A leucine on a surface loop marks this site on the small subunit of nitrite reductase (NADH), and three phenylalanines of the starting minibinder, a helical chain of 66 residues, gather around it. Every structure here is a prediction, and every binding outcome is deduced from those structures, with nothing measured.

Target sequence: MKARTRWDVVCTVEDLVPDSGIAVWTKDGPVAVFYLPHRLPALFAVSHTDPFSGSNVLARGITGDVGGEPVVASPLYKQHFSLRSGVCLEDDGVQVRTYPVLLDGDRILLELPVSADQMDTQAA

Starting binder: IKEFLAKLKEVSEAFRKAGKEEEMIEFLREINETFLEVGNDKEAFEKSTDEFMKKMKERIKILRSQ

Structure prediction before any mutation:
Amino acid sequence: MKARTRWDVVCTVEDLVPDSGIAVWTKDGPVAVFYLPHRLPALFAVSHTDPFSGSNVLARGITGDVGGEPVVASPLYKQHFSLRSGVCLEDDGVQVRTYPVLLDGDRILLELPVSADQMDTQAA
Amino acid sequence: IKEFLAKLKEVSEAFRKAGKEEEMIEFLREINETFLEVGNDKEAFEKSTDEFMKKMKERIKILRSQ
């Protein structure tokens, strides 16, 4: 059985905005990629969808630091989501999906799930 | 940190020149997961930074000798 994820190039370093996010469309939906060049890791990726509104807005959120934790504040309702875990700081029963992201030279790689339909075909 | 990011670019380029993309992904993933795990633990952060800087320098040397 093959791995359930794969690494895809979703953008380049030239597309990144320091201390901010960009939106990329992937096979798993829209993803917000954040570039914080003074931290390690410097890249974080979460679902672009704000779970409270259902709107695709998180890449436009303001990044920050809460007690050392990297966060993004949703531009709509100002909830803060951990960029490490995706957990909402105001309501720990709410979480956005996180994605592993790597810097490969000038390419940005995102680990994306293989869809359930694709997995069913392969497993069958 | 800027020095660390520059070294990451250098090591990833060395892996690609050696044709070792799968090894590159495994190496970079280990670094990323380690720093995600250490979080804001200052002692662990500094230790991991030093360890991976050394590992990247050694890996570049090995890859370029091939």

That leucine is the target's Leu40, met by binder Phe4, Phe35 and Phe45. The target also offers nonpolar surface at Pro41, Phe44, Trp7 and Leu102, and acidic side chains at Asp104 and Asp106. Each candidate mutates the binder and is compared with the parent sequence, the best design so far, which changes only when outperformed.

## Candidate 1: Asn32

Asn32 to Tyr, in helix 2, leaves predicted affinity about the same. The ring keeps asparagine's contacts with target Pro41 and Leu102 and also reaches Pro100 and Val101. Touching more residues does not in itself improve a design.

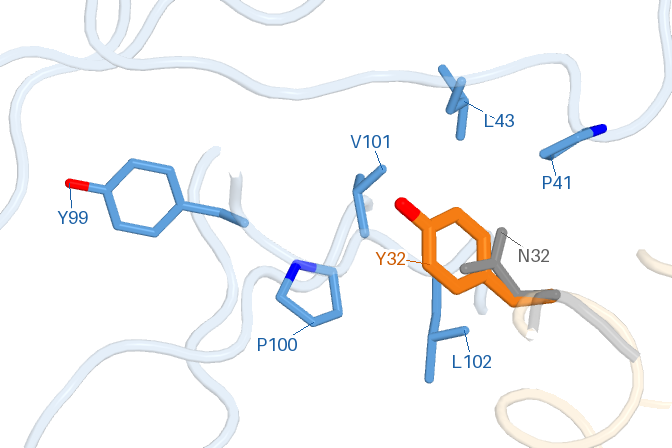
Asn32 to Tyr, with the old side chain gray, the new one orange, and target residues including Pro41, Pro100, Val101 and Leu102 blue. In every panel, a dashed line is a polar contact in that particular model; the text counts only contacts that most of the models share.

## Candidate 2: Ile25

Ile25 to Arg, in helix 2, is predicted to weaken binding. Arginine still lies against target Trp7, but binder Leu5 leaves target Pro37, and binder Ser12 loses its hydrogen bond to the target's Gly105 backbone. A charged group may suit this nonpolar spot poorly.

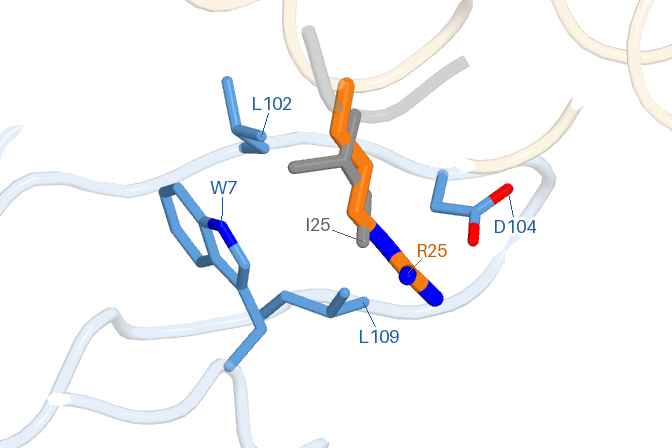
Ile25 to Arg beside target Trp7, Leu102, Asp104 and Leu109.

## Candidate 3: Phe45

Phe45 to Leu, in helix 3, performs on a par with the parent sequence in silico. Either side chain meets target Leu40, so a smaller hydrophobic residue seems adequate, although binder Leu5 and Asn32 lose touch with target Pro37 and Pro41, respectively.

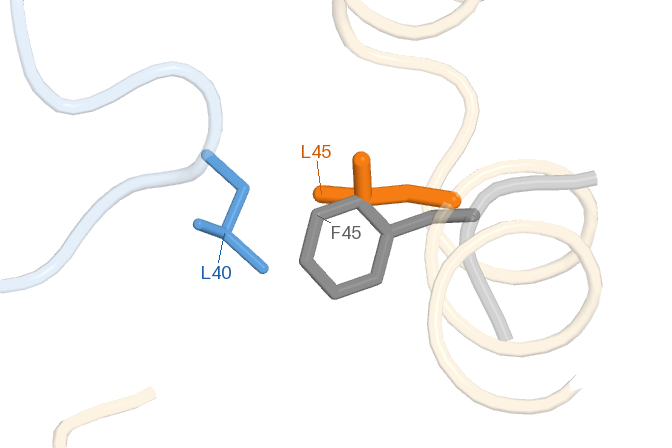
Phe45 to Leu next to target Leu40.

## Candidate 4: Ile1

With Ile1 to Phe, at the binder's N-terminus, predicted affinity is lower. Both residues rest against target His38, Arg39 and Leu40, while elsewhere the backbone hydrogen bond from binder Leu36 to target Arg84 disappears. The rigid ring may fit awkwardly, but the local contacts do not show why.

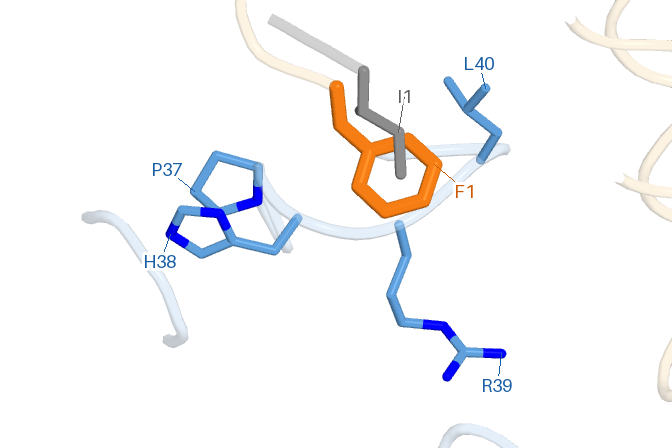
Ile1 to Phe at the target loop from Pro37 to Leu40.

## Candidate 5: Met24

Met24 to Lys, in helix 2, is predicted to strengthen binding. Methionine simply leans on target Asp104, whereas lysine keeps that contact and adds a salt bridge, the likely source of the gain. The same aspartate also acquires a hydrogen bond from binder Ser12 and contact with binder Leu28. Lys24 is carried forward.

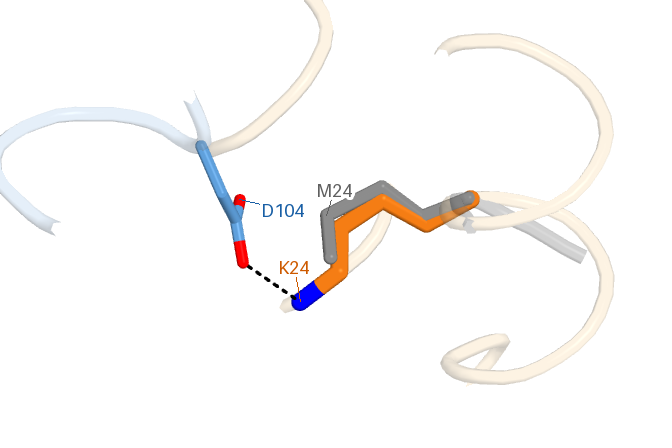
Met24 to Lys beside target Asp104.

## Candidate 6: Ile1

Ile1 to Met outperforms the parent sequence in silico and is kept. The target partners remain His38, Arg39 and Leu40, and binder Leu5 even loses target Ala42, so the contacts offer no clear explanation. Perhaps a flexible, unbranched chain adapts to this loop better than isoleucine or phenylalanine.

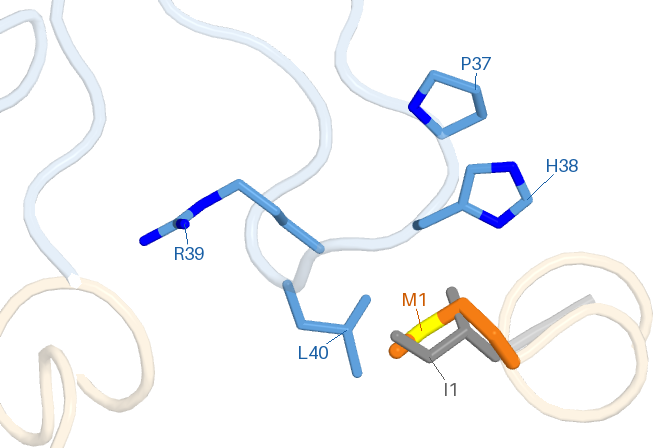
Ile1 to Met with target Pro37, His38, Arg39 and Leu40.

## Candidate 7: Leu8 and Gly39

Leu8 to Gln, in helix 1, and Gly39 to Tyr, in the loop after helix 2, together raise predicted affinity. Leucine only grazes target Leu103, while glutamine hydrogen-bonds to its backbone. Glycine hardly reaches target Arg84, while tyrosine settles against Arg39, Leu40, Pro41, Phe44, Pro70 and Arg84, with a backbone hydrogen bond to target Arg39.

Nearby, binder Leu36 gains packing against target Arg84, and binder Asn40 switches its hydrogen bond from the target's Gly67 backbone to Glu69. This comparison alone cannot divide the credit. Both mutations enter the parent sequence.

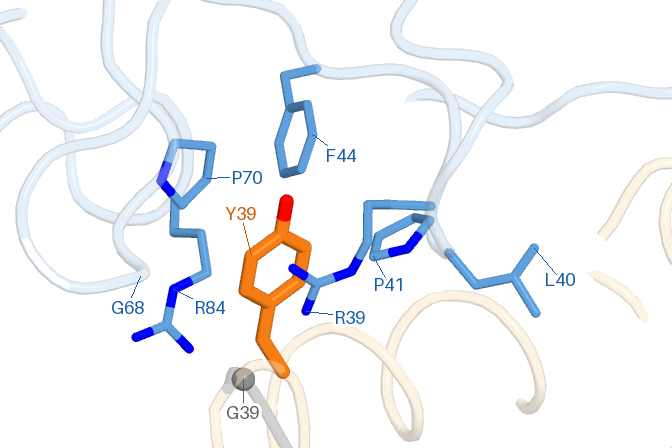
Gly39 to Tyr among target Arg39, Leu40, Pro41, Phe44, Pro70 and Arg84.

## Candidate 8: Leu36

Leu36 to Glu, in helix 2, underperforms in silico. Glutamate forms a salt bridge with target Arg84 but gives up leucine's backbone hydrogen bond to it, along with the packing against target Pro41 and Phe44. Neighboring contacts also rearrange. The new charge pair apparently cannot repay the loss of nonpolar cover.

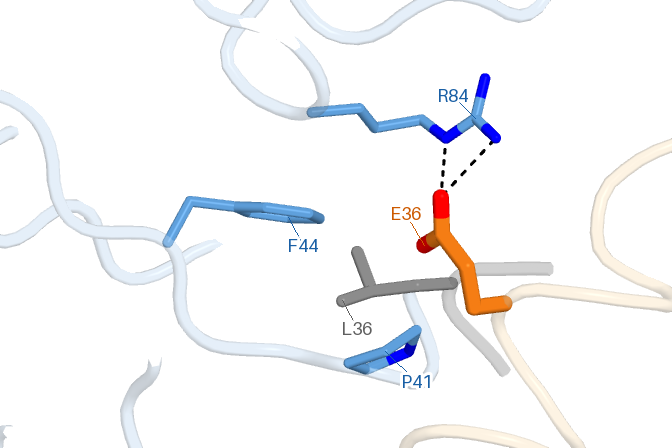
Leu36 to Glu near target Pro41, Phe44 and Arg84.

## Candidate 9: Gln8

Gln8 to Leu, a return to the starting residue, makes predicted affinity far lower. Leucine's side chain cannot hydrogen-bond to the target's Leu103 backbone, and the binder is no longer placed reliably. This isolates Gln8 as important in the present parent sequence, though the size of the drop is unexplained, since earlier designs dock with leucine here.

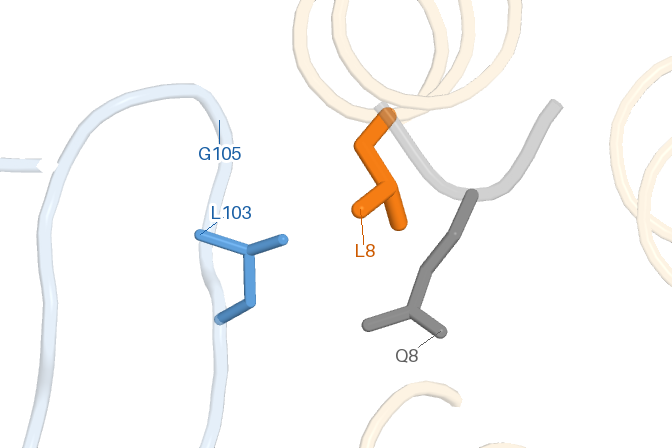
Gln8 to Leu with target Leu103 and Gly105.

## Candidate 10: Tyr39

Tyr39 to Pro is predicted to weaken binding greatly. Tyrosine spans the patch around target Pro41 and Phe44, but the variant yields no trustworthy bound arrangement to compare. Proline removes the aromatic ring and restricts the backbone, so it may distort the binder's loop as well.

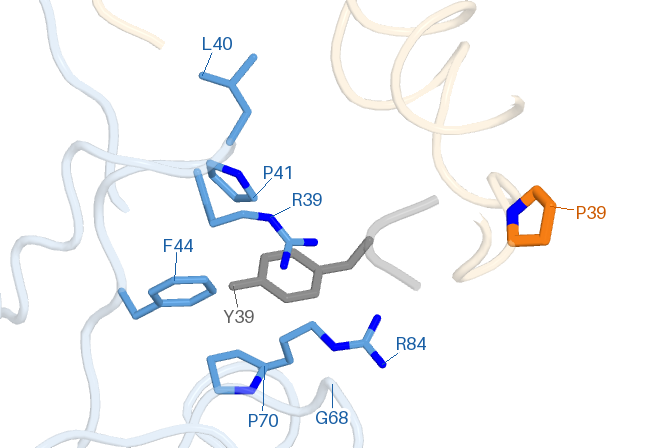
Tyr39 to Pro, laid onto the parent sequence's pose, near target Arg39, Pro41, Phe44, Pro70 and Arg84.

## Candidate 11: Arg29

Arg29 to Tyr, in helix 2, makes little difference to predicted affinity. In the current parent sequence arginine rests on target Trp7, and tyrosine does likewise. That contact seems not to need a positive charge.

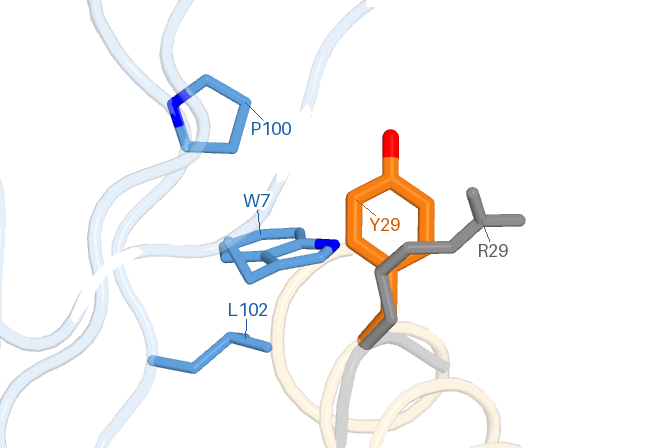
Arg29 to Tyr beside target Trp7, Pro100 and Leu102.

## Candidate 12: Tyr39

Tyr39 to Lys lowers predicted affinity. Of tyrosine's target partners, lysine retains only Arg84. A slender, positive chain is probably a poor substitute for a ring on a nonpolar patch flanked by arginines, and a new salt bridge between binder Glu21 and target Arg107 does not compensate.

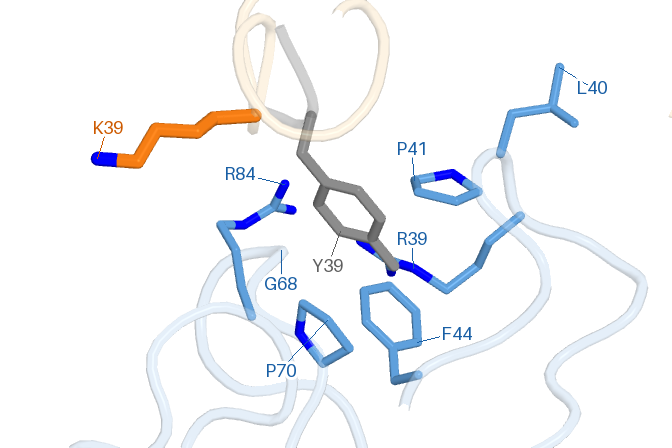
Tyr39 to Lys among target Arg39, Pro41, Phe44, Pro70 and Arg84.

## Candidate 13: Ser12

Ser12 to Tyr, in helix 1, underperforms the parent sequence in silico. Tyrosine hydrogen-bonds to target Asp104 as serine does, and adds packing against Asp104 and Gly105 plus a hydrogen bond to the Gly105 backbone. However, binder Gln8 loses its bond to target Leu103, and binder Lys9 loses both target Gly105 and its salt bridge to Asp106. The bulk may displace these neighbors along the helix.

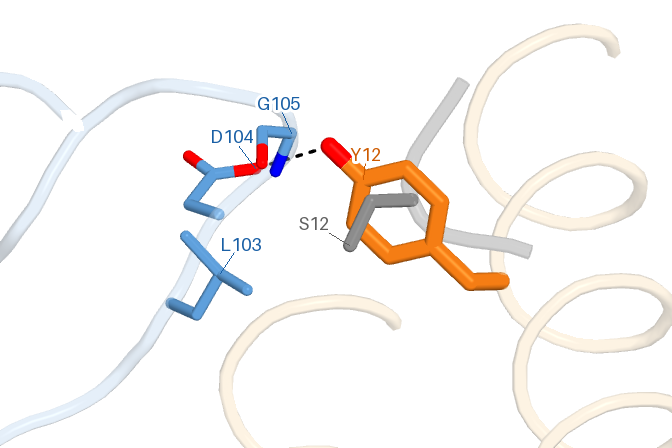
Ser12 to Tyr next to target Leu103, Asp104 and Gly105.

## Candidate 14: Ser12

After Ser12 to Asp, predicted affinity is lower. Serine's hydrogen bond to target Asp104 is gone, and aspartate finds no lasting partner, plausibly because the two acids repel. Binder Gln8 and Lys9 lose the same contacts as with tyrosine, suggesting that a small, neutral residue best accommodates them.

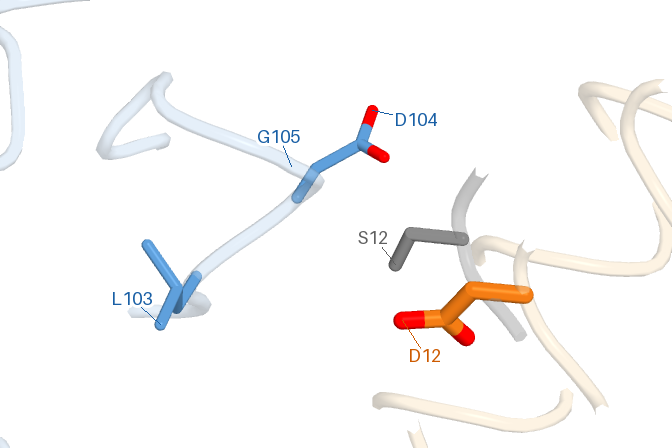
Ser12 to Asp next to target Leu103, Asp104 and Gly105.

## Candidate 15: Tyr39

Tyr39 to Ala is predicted to weaken binding. Broad packing shrinks to a faint brush with target Arg84. Binder Leu36 also stops packing against that arginine, and binder Asn40 loses its hydrogen bond to target Glu69. Because alanine simply trims the side chain, this points to a contribution from tyrosine's phenol ring.

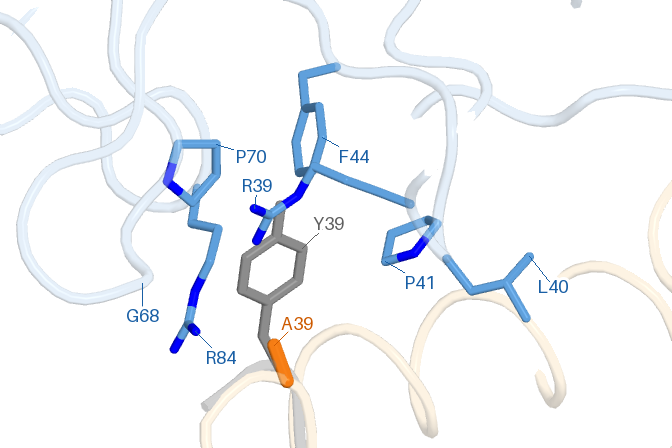
Tyr39 to Ala with target Arg39, Pro41, Phe44, Pro70 and Arg84.

## Candidate 16: Ile25 and Tyr39

Ile25 to Phe combined with Tyr39 to Ile underperforms by a wide margin in silico. Phe25 keeps target Trp7 and adds Leu109, but Ile39 holds only target Phe44 and Pro70. Binder Asn32 also leaves target Leu102, and binder Leu36 loses its hydrogen bond to target Arg84. Removing tyrosine probably contributes, while the effect of Phe25 cannot be separated.

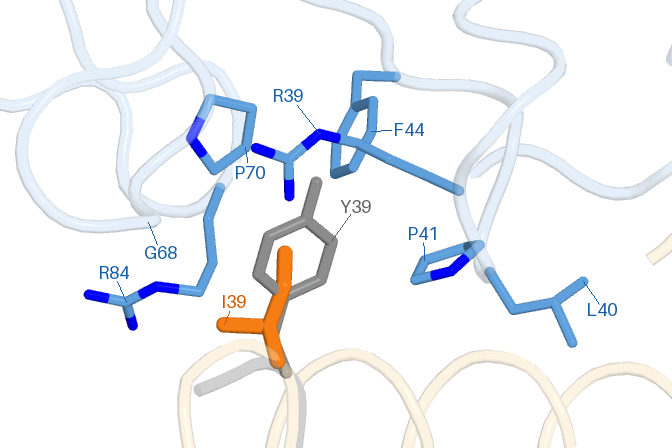
Tyr39 to Ile among target Arg39, Pro41, Phe44, Pro70 and Arg84.

## Candidate 17: Gln8

Gln8 to Arg gives lower predicted affinity. Arginine merely skims target Leu40 and Leu103, without glutamine's hydrogen bond to the backbone. Binder Lys9 and Ser12 also lose their hold on the target stretch from Asp104 to Asp106. Polarity alone seems insufficient, and the amide's reach and geometry probably matter.

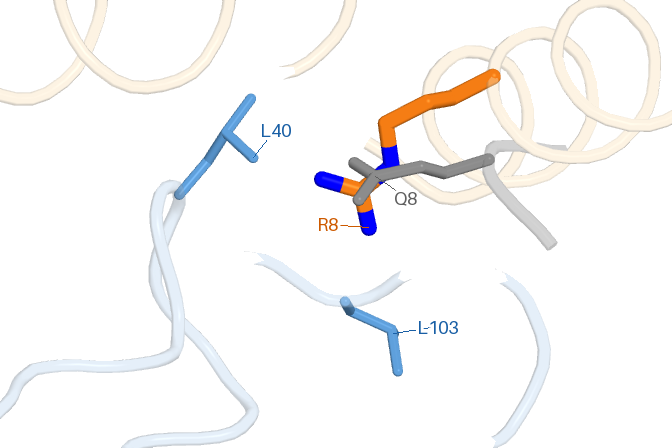
Gln8 to Arg near target Leu40 and Leu103.

## Candidate 18: Phe4 and Phe45

With Phe4 to Met in helix 1 and Phe45 to Met in helix 3, predicted affinity is much lower. Both methionines still meet target Leu40, but the hydrogen bonds from binder Gln8 to target Leu103 and from binder Tyr39 to target Arg39 vanish. Flexible chains may brace the interface less well. Leucine is tolerated at position 45, so a ring there seems optional, but neither mutation can be blamed alone.

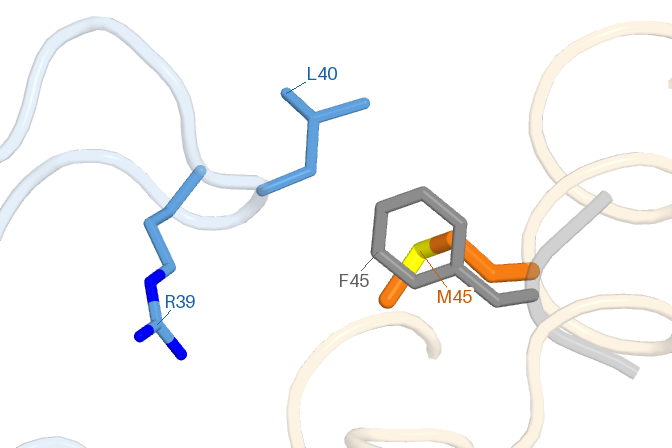
Phe45 to Met beside target Arg39 and Leu40.

## What the target asks of a binder

The best design is candidate 7, which carries Ile1 to Met, Leu8 to Gln, Met24 to Lys and Gly39 to Tyr. It far outperforms the starting binder in silico, and its interface is predicted with confidence.

Final binder: MKEFLAKQKEVSEAFRKAGKEEEKIEFLREINETFLEVYNDKEAFEKSTDEFMKKMKERIKILRSQ

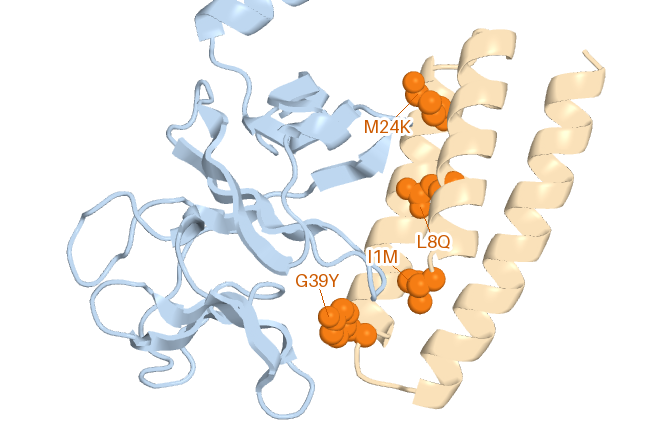
The final complex, with the target pale blue, the binder pale orange, and side chains that differ from the start as orange spheres.

Around target Leu40, Pro41 and Phe44, the predictions favor broad nonpolar cover. The binder supplies it with tyrosine at 39, leucine at 36 and flexible methionine at 1, alongside the phenylalanines at 4, 35 and 45. Along target Leu103 to Asp106, they favor well-placed polar groups: binder Gln8 for the backbone, small Ser12 and positive Lys24 for Asp104, and the retained Lys9 for Asp106.

The predictions tolerate tyrosine at binder position 29 or 32 and leucine at 45, without gain. They disfavor replacing Gln8 or Tyr39, a bulky or acidic residue at 12, phenylalanine at 1, arginine at 25, glutamate at 36, and methionine at both 4 and 45. In these models, a new contact is a poor trade when it costs the packing or hydrogen bonds that already hold the two regions.